Target: a phage regulatory protein from Clostridium.

Target sequence: MNKLSVLNKKELTITSVELVDIINEFRKLEGNRAELQHKSFIAKIKNELETLKNLKISQQNIFPSNYIDSRGKQQPCYELTRDGMLQMLNSESALVRYKTVEYINKLESHIKMHQITNEEQFENIDHFKKEQLQLQFVVDMLKVNDGSKIKMLKEFNEAHNLTTQYLPDYTEEKITKSLSALIKEYKVPLSAIKMNNILIELGILEEKKELLRAKELKNINH

Starting minibinder: SRIYVRFVRNKKGKVHTLIMDADKQSVSYDGKTIELEDDDGNPVKLSPVQLILVFRIVITAIQNQ

Backbone model:
């Protein structure tokens, strides 16, 4: 148990157990392909890491972890970042690589959109201030005429919309659309409403507070 | 029979245990287990790609607590 990693919000990681299952699903698209065994995948990762170690290459894309097998026993595996997953797909067919990369990119986009929206709201304020200072510096240094100043300011204001927030409301709506799009794309037979109900039943989401907020946002933005 | 296990830290710093059982098509959160059903209440049979997507959605929800 001591070796099971705790997820934080920084980066998509997928375990070797999960990745093998994804690969095998896409291998089935090629008919009677043999299943990739997790043991074989682990051996391949071990060889890859040993080769990099012998070449004195430090990497942070694939690192040791553990999983719980169906018997409840702790077993070794690996956690892979996006780059680690791409590294280990090299021996798969073009179809399996394309499908797996497409899936991984969609998962990462969902996670990054959620995280980036929060961080970009603060970075957008700082970025906006930096661009404003640079614009002012350029205007002062280049001694542009008043017509050019007005045009540059208009373009800056239109590009940044000083009265529009980098909004919590926009963030939540974008996440909701991303979730619905992924459910539809991968034909998951669970609606967003069903997913919310599952989260409420598990105790992850509070029914009264979260449902009321979601309804208010939908009514405003429809 | 595959079981996916993650320990997930929420915004308050508390760590929760999330388990997805691909054979039972169930999700467990801190020991509370629910079997996944479609919108009509029928048992589901999600492929690993679909199941891991659901797993990631739940992880994100926990992280945002």

All structures and effects described here are a model's predictions, and none has been checked by experiment.

What does P48L/L53V, in the binder's helix, do to the starting design?

Prediction: Computed binding goes down sharply. Binder Pro48 rests against target Asp21, whereas Leu48 finds no lasting partner. Binder Val53 still meets target Leu182 and Tyr186 but lacks Leu53's backbone hydrogen bond to target Tyr103. The binder shifts, and its Arg2 loses a salt bridge to target Asp21. The starting design remains the running best.

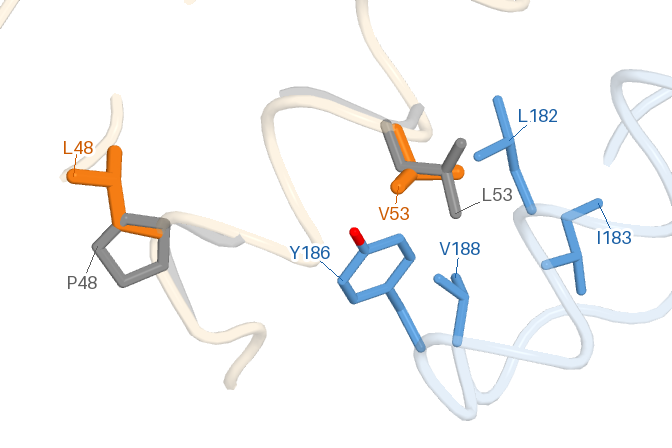
P48L/L53V near target Leu182, Ile183, Tyr186 and Val188, with the old binder overlaid on the new pose, old side chains gray, new ones orange and target residues blue. Here and below, any dashes link polar atoms that lie close in one sampled model; the text counts only contacts that most of the models share.

How does V15K/Q50V compare with the running best?

Prediction: This mutant is far less likely to bind, by the model. Binder Val15, in the second strand, touches target Val6, while binder Gln50, in the helix, hydrogen-bonds to the backbone of target Tyr186 and Lys187. A valine side chain cannot make those bonds, a plausible cost, though the mutant has no reliable placement to inspect.

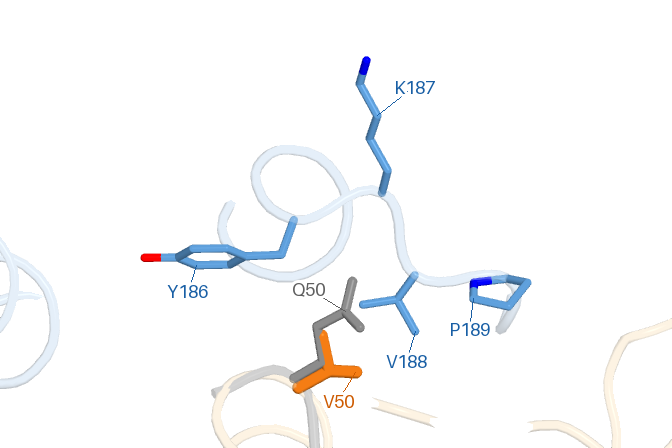
Q50V beside target Tyr186, Lys187, Val188 and Pro189.

What happens with V15A/Q63H?

Prediction: It is predicted to bind much worse. Alanine shortens the side chain that meets target Val6, and histidine replaces a helix glutamine lying against target Lys9. The model cannot settle on a bound arrangement, so the cause remains open.

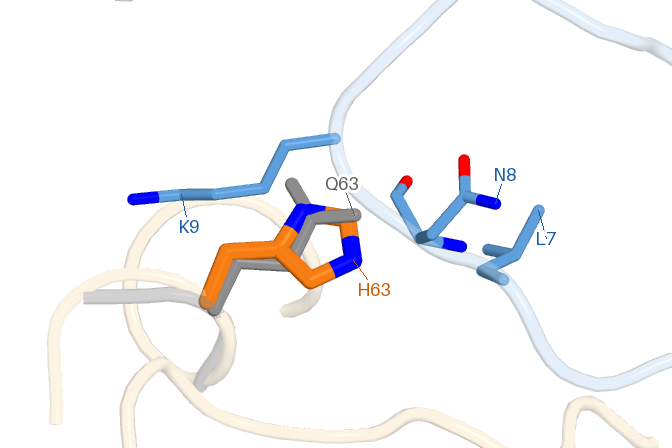
Q63H overlaid on the earlier pose, near target Leu7, Asn8 and Lys9.

How does the helix pair I52Y/V54P fare?

Prediction: The pair is predicted to destabilize the complex greatly. Binder Ile52 fits against target Glu18 and Ile22, but the larger Tyr52 holds no consistent contact. Binder Pro54 keeps valine's contact with target Met195, yet proline lacks the amide hydrogen needed within a helix. Either edit could explain the accompanying shift in pose.

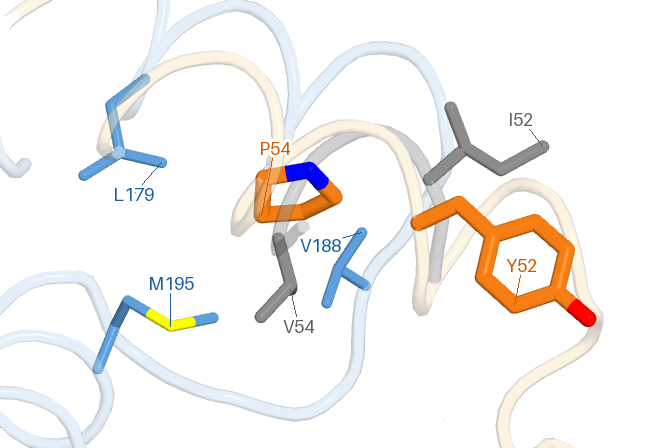
I52Y/V54P near target Leu179, Val188 and Met195, with the old binder overlaid on the new pose.

What follows from R2E/Y29G, in the first and third strands?

Prediction: Computed binding falls steeply. No dependable pose emerges, but the old contacts suggest reasons. Binder Glu2 puts a negative charge where arginine pairs with target Asp21, and binder Gly29 removes the ring that covers target Leu202 and Ile204.

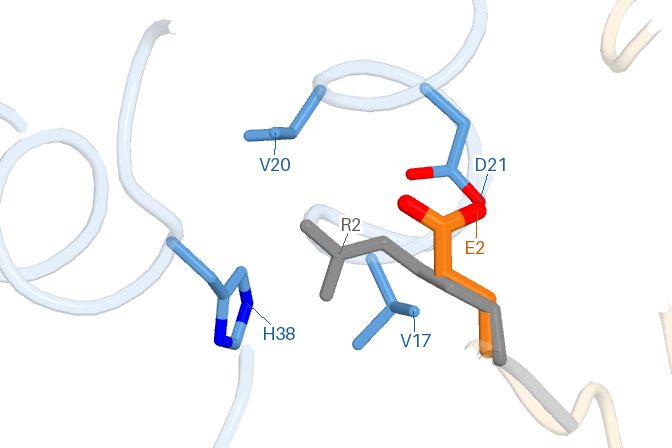
R2E overlaid on the earlier pose, near target Val17, Val20, Asp21 and His38.

What is the effect of R9S/L53Q?

Prediction: It is predicted to be strongly deleterious. Binder Arg9, in the first strand, touches target Val6 and pairs backbone to backbone with target Leu7. Binder Leu53 nestles against target Leu182 and Tyr186, a greasy patch that may suit polar glutamine poorly. The mutant's own contacts are uncertain.

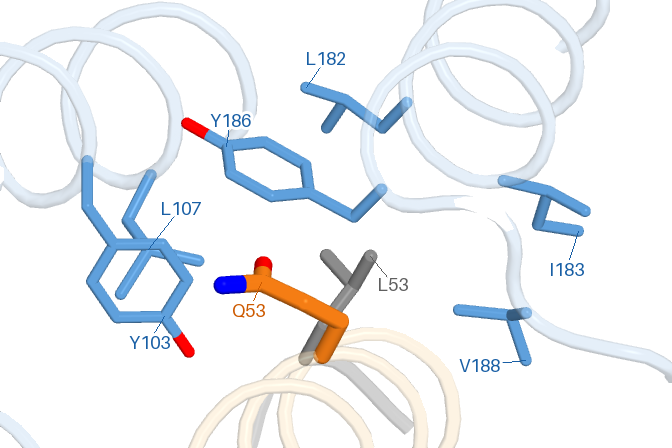
L53Q overlaid on the earlier pose, among target Tyr103, Leu182 and Tyr186.

How does the complex respond to Q50Y/I62Y?

Prediction: By the model, binding becomes much less likely. Bulky rings replace the glutamine that bonds to the backbone of target Tyr186 and Lys187 and, late in the helix, the isoleucine against target Ile204. Crowding is possible, but there is no trustworthy pose to confirm it.

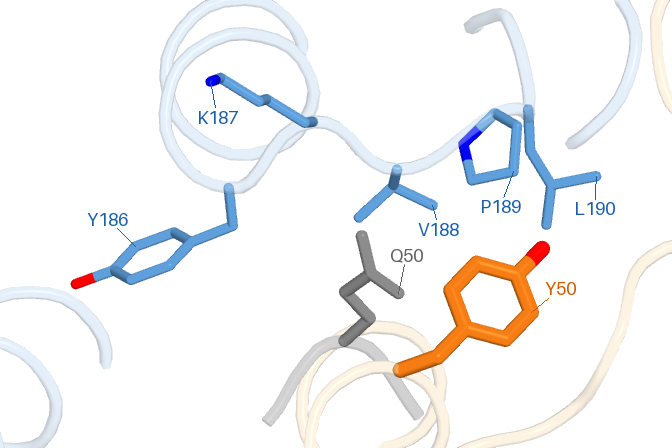
Q50Y overlaid on the earlier pose, beside target Tyr186 through Leu190.

What do the strand edits V5T/Y29R do?

Prediction: Computed binding goes up. Binder Thr5 keeps valine's contact with target Ile68, hydrogen-bonds to its backbone and reaches target Tyr67. Binder Arg29 lies against target Ile204, as tyrosine does, and adds a hydrogen bond to the backbone of target Leu202. Both edits combine packing with polar bonding, so either may supply the gain. This mutant becomes the running best.

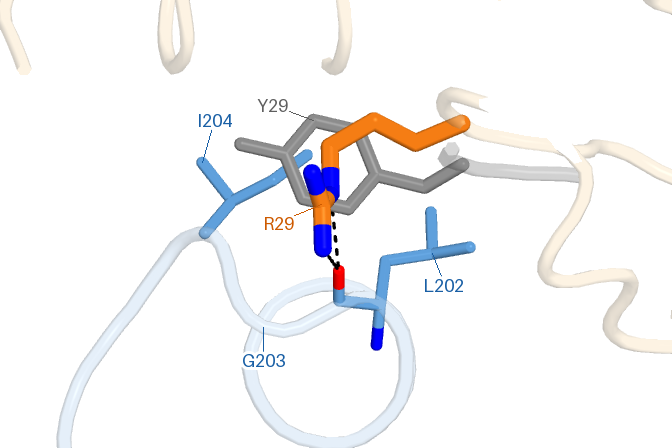
Y29R beside target Leu202, Gly203 and Ile204.

With V5T/Y29R in place, what does S1L/N64T do?

Prediction: The mutant is predicted to bind far worse. Binder Ser1 only grazes target Ser70, while binder Asn64, at the helix's end, hydrogen-bonds to target His114. The shorter threonine may not reach, but the mutant's placement is too uncertain to tell.

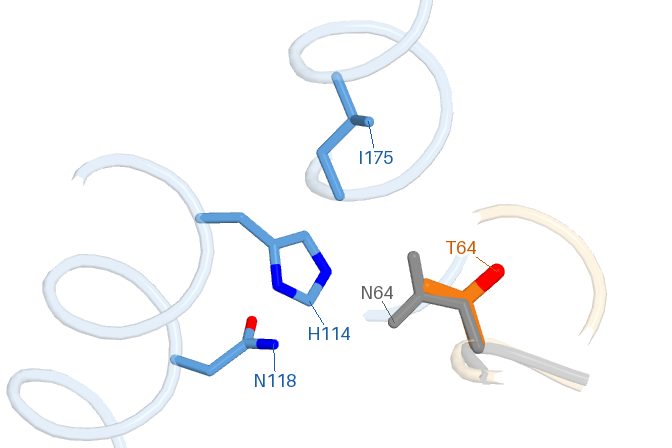
N64T overlaid on the earlier pose, near target His114, Asn118 and Ile175.

What about R2I/F7W, both in the first strand?

Prediction: Computed binding drops a long way. Binder Ile2 cannot reproduce arginine's salt bridge to target Asp21, a loss shared with R2E. Binder Phe7 merely brushes target Asn66 in the running best, and without a credible new pose, tryptophan's part is unclear.

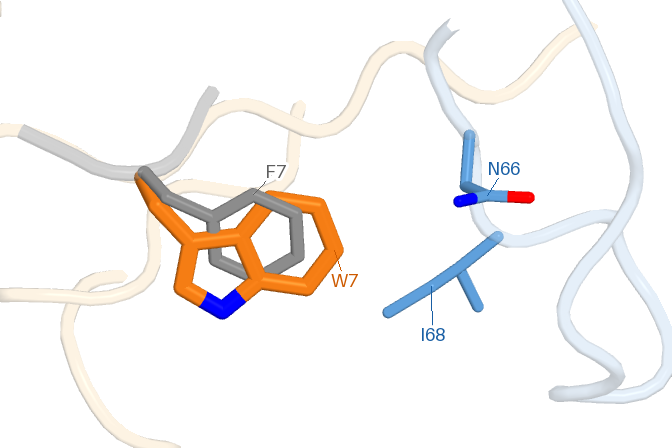
F7W overlaid on the earlier pose, near target Asn66 and Ile68.

How does L46M/R56Y, in a loop and the helix, compare?

Prediction: It is predicted to stabilize the complex. Binder Met46 touches target Pro189 just as leucine does. Binder Tyr56 retains arginine's hydrogen bond to the backbone of target Thr13, trades contact with target Ile111 for Leu12 and Ile14, and hydrogen-bonds to target Glu18. A ring tipped with a hydroxyl seems suited to this partly greasy, partly polar site, although neither edit is tested alone. Both join the running best.

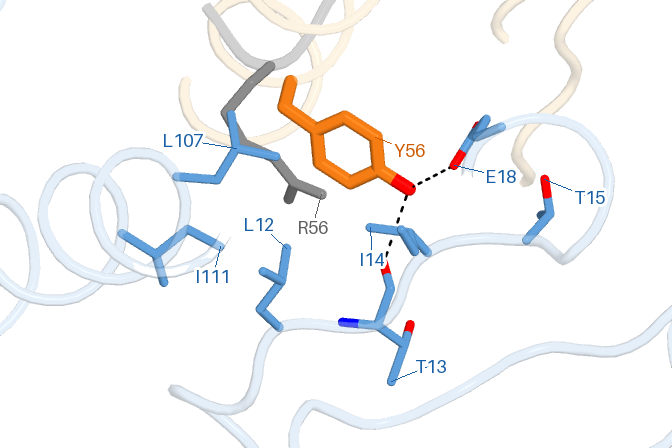
R56Y among target Leu12, Thr13, Ile14, Glu18 and Ile111.

What does M46F/Y56F do at those same positions?

Prediction: A large fall in computed binding follows. Binder Phe46 spreads from target Pro189 onto Val188 and Leu190. Binder Phe56 still meets target Leu12 and Ile14, but the hydrogen bonds to target Thr13 and Glu18 disappear. This suggests that the hydroxyl matters, though M46F may share the blame.

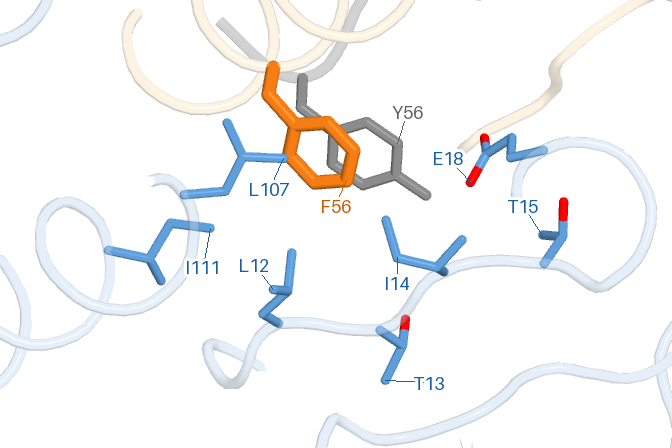
Y56F among target Leu12, Thr13, Ile14 and Glu18.

What is the outcome of T5E/V49I?

Prediction: The pair is predicted to be about neutral. Binder Glu5 leans on target Ile68, which Thr5 now only skims. Early in the helix, binder Ile49 keeps valine's packing partners, target Ile22, Glu25, Phe26, Tyr103 and Tyr186, but loses a backbone hydrogen bond to Glu25. The pocket appears to tolerate a little more bulk. The running best stays.

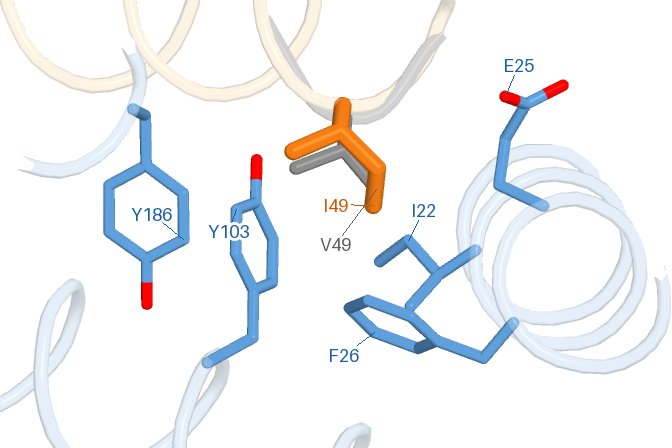
V49I among target Ile22, Glu25, Phe26, Tyr103 and Tyr186.

Where does E37K/Y56R lead?

Prediction: This mutant is predicted to bind worse. Binder loop position 37 hardly reaches target Leu190 and Lys194 with either charge. Binder Arg56 keeps the bond to target Thr13 but gives up tyrosine's contacts with target Ile14 and Glu18, supporting the inference that tyrosine fits better here.

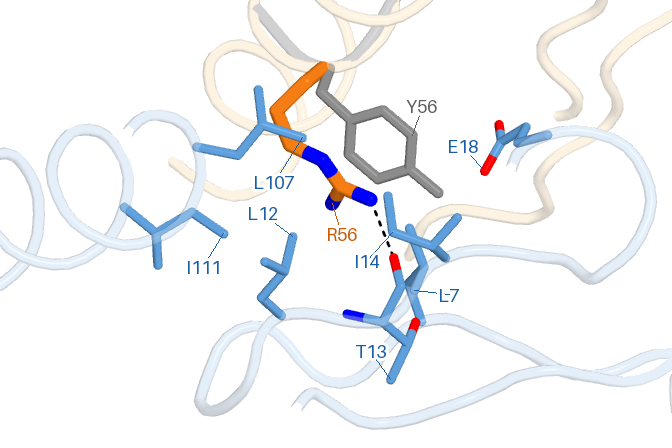
Y56R among target Leu12, Thr13, Ile14, Glu18 and Leu107.

How do the helix edits P48A/F55I fare?

Prediction: Computed binding goes down. Binder Ala48 keeps proline's contact with target Asp21 and adds a backbone hydrogen bond to target Glu25. Binder Ile55 loses phenylalanine's faint touch on target Glu18. Next door, binder Tyr56 no longer hydrogen-bonds to that glutamate, which may help outweigh the gain.

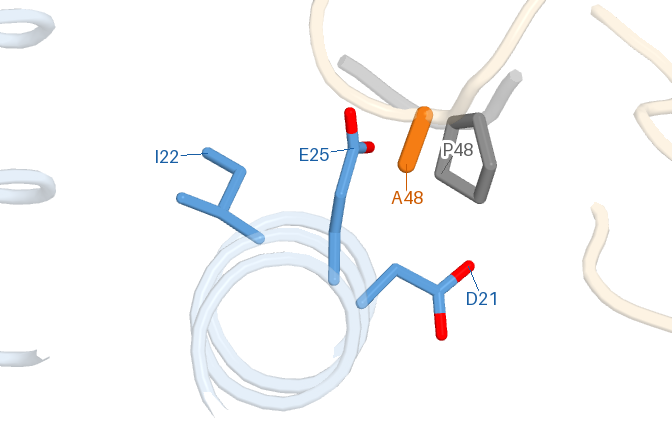
P48A beside target Asp21, Ile22 and Glu25.

What comes of I34V/S47R?

Prediction: Computed binding is essentially unchanged. In the fourth strand, binder Val34 retains isoleucine's contacts with target Glu201 and Leu202 and adds target Ile198. Just before the helix, binder Arg47 replaces serine's hydrogen bond to target Glu25 with a salt bridge. Keeping these partners may explain the tie, and neither edit is carried forward.

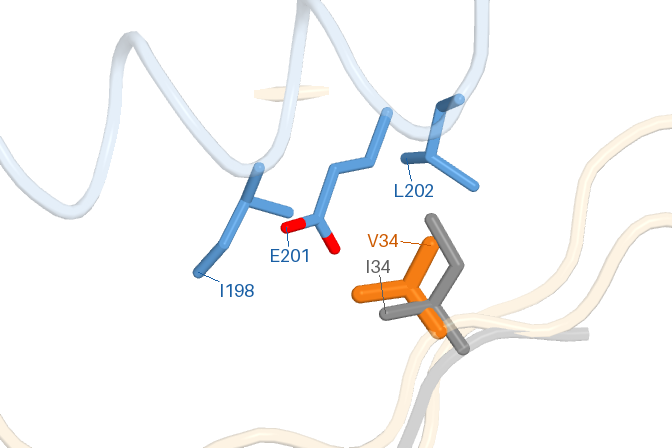
I34V beside target Ile198, Glu201 and Leu202.

What does D38Q/V49F do?

Prediction: It is predicted to be highly deleterious. Binder loop position 38 stays at the fringe, near target Pro189. Binder Phe49 loses valine's contact with target Tyr186 and its backbone bond to target Glu25, while binder Ser47 also loses its bond to that glutamate. A ring may be too large for a pocket that accepts valine or isoleucine.

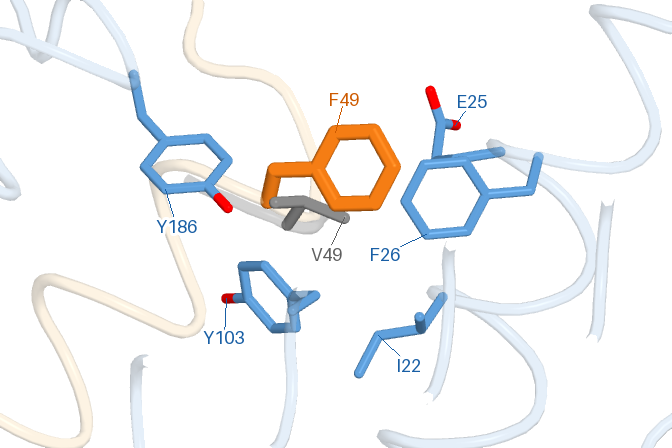
V49F among target Ile22, Glu25, Phe26, Tyr103 and Tyr186.

How does Y4V/Q65L compare?

Prediction: The model makes this mutant far less likely to bind. In the first strand, binder Val4 still touches target Val17 and Glu18 but lacks tyrosine's hydrogen bond to target Asp21. At the chain's end, binder Leu65 stays against target Ile204 without glutamine's bonds to the backbone of target Gly203 and Ile204. Either loss of polar bonding could be responsible.

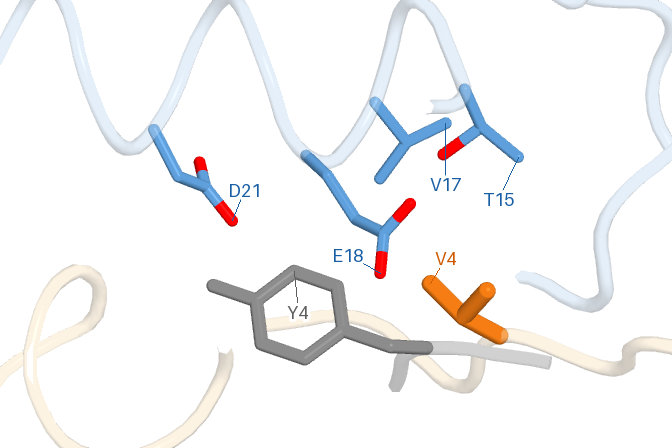
Y4V beside target Thr15, Val17, Glu18 and Asp21.

The best design overall carries V5T/Y29R/L46M/R56Y and is predicted to bind far better than the starting design.

Final sequence: SRIYTRFVRNKKGKVHTLIMDADKQSVSRDGKTIELEDDDGNPVKMSPVQLILVFYIVITAIQNQ

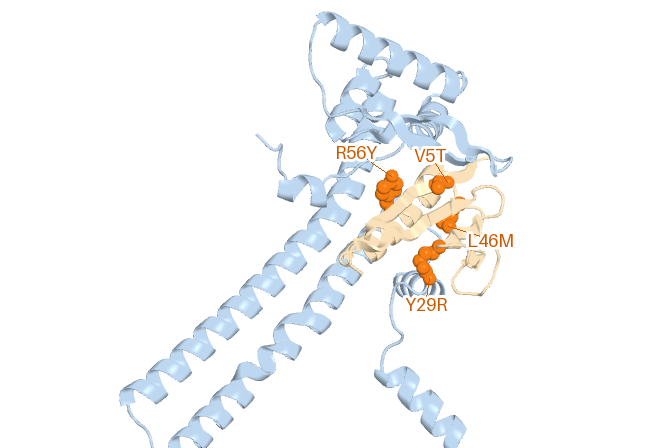
The final complex, with the target pale blue, the binder pale orange and the V5T/Y29R/L46M/R56Y side chains as orange spheres.

The predictions favor a hydrophobic helix face surrounded by hydrogen-bonding groups, though paired edits make each position's preference an inference. On that face, they favor valine or isoleucine at binder position 49, Ile52 against target Ile22, Leu53 against target Leu182 and Tyr186, and Val54 against target Met195. Tyrosine looks best at binder position 56, where it packs against target Leu12 and Ile14 while bonding to target Thr13 and Glu18.

Around this core, they favor binder Arg2 and Tyr4 facing target Asp21, serine or arginine at binder position 47 facing target Glu25, and side chains that bond to the target's backbone, as binder Arg29, Gln50 and Gln65 do. They argue against proline in mid-helix, aromatic rings at binder positions 49, 50 and 52, a smaller or polar residue at 53, and purely hydrophobic replacements for the polar groups at 2, 4, 50, 56 and 65.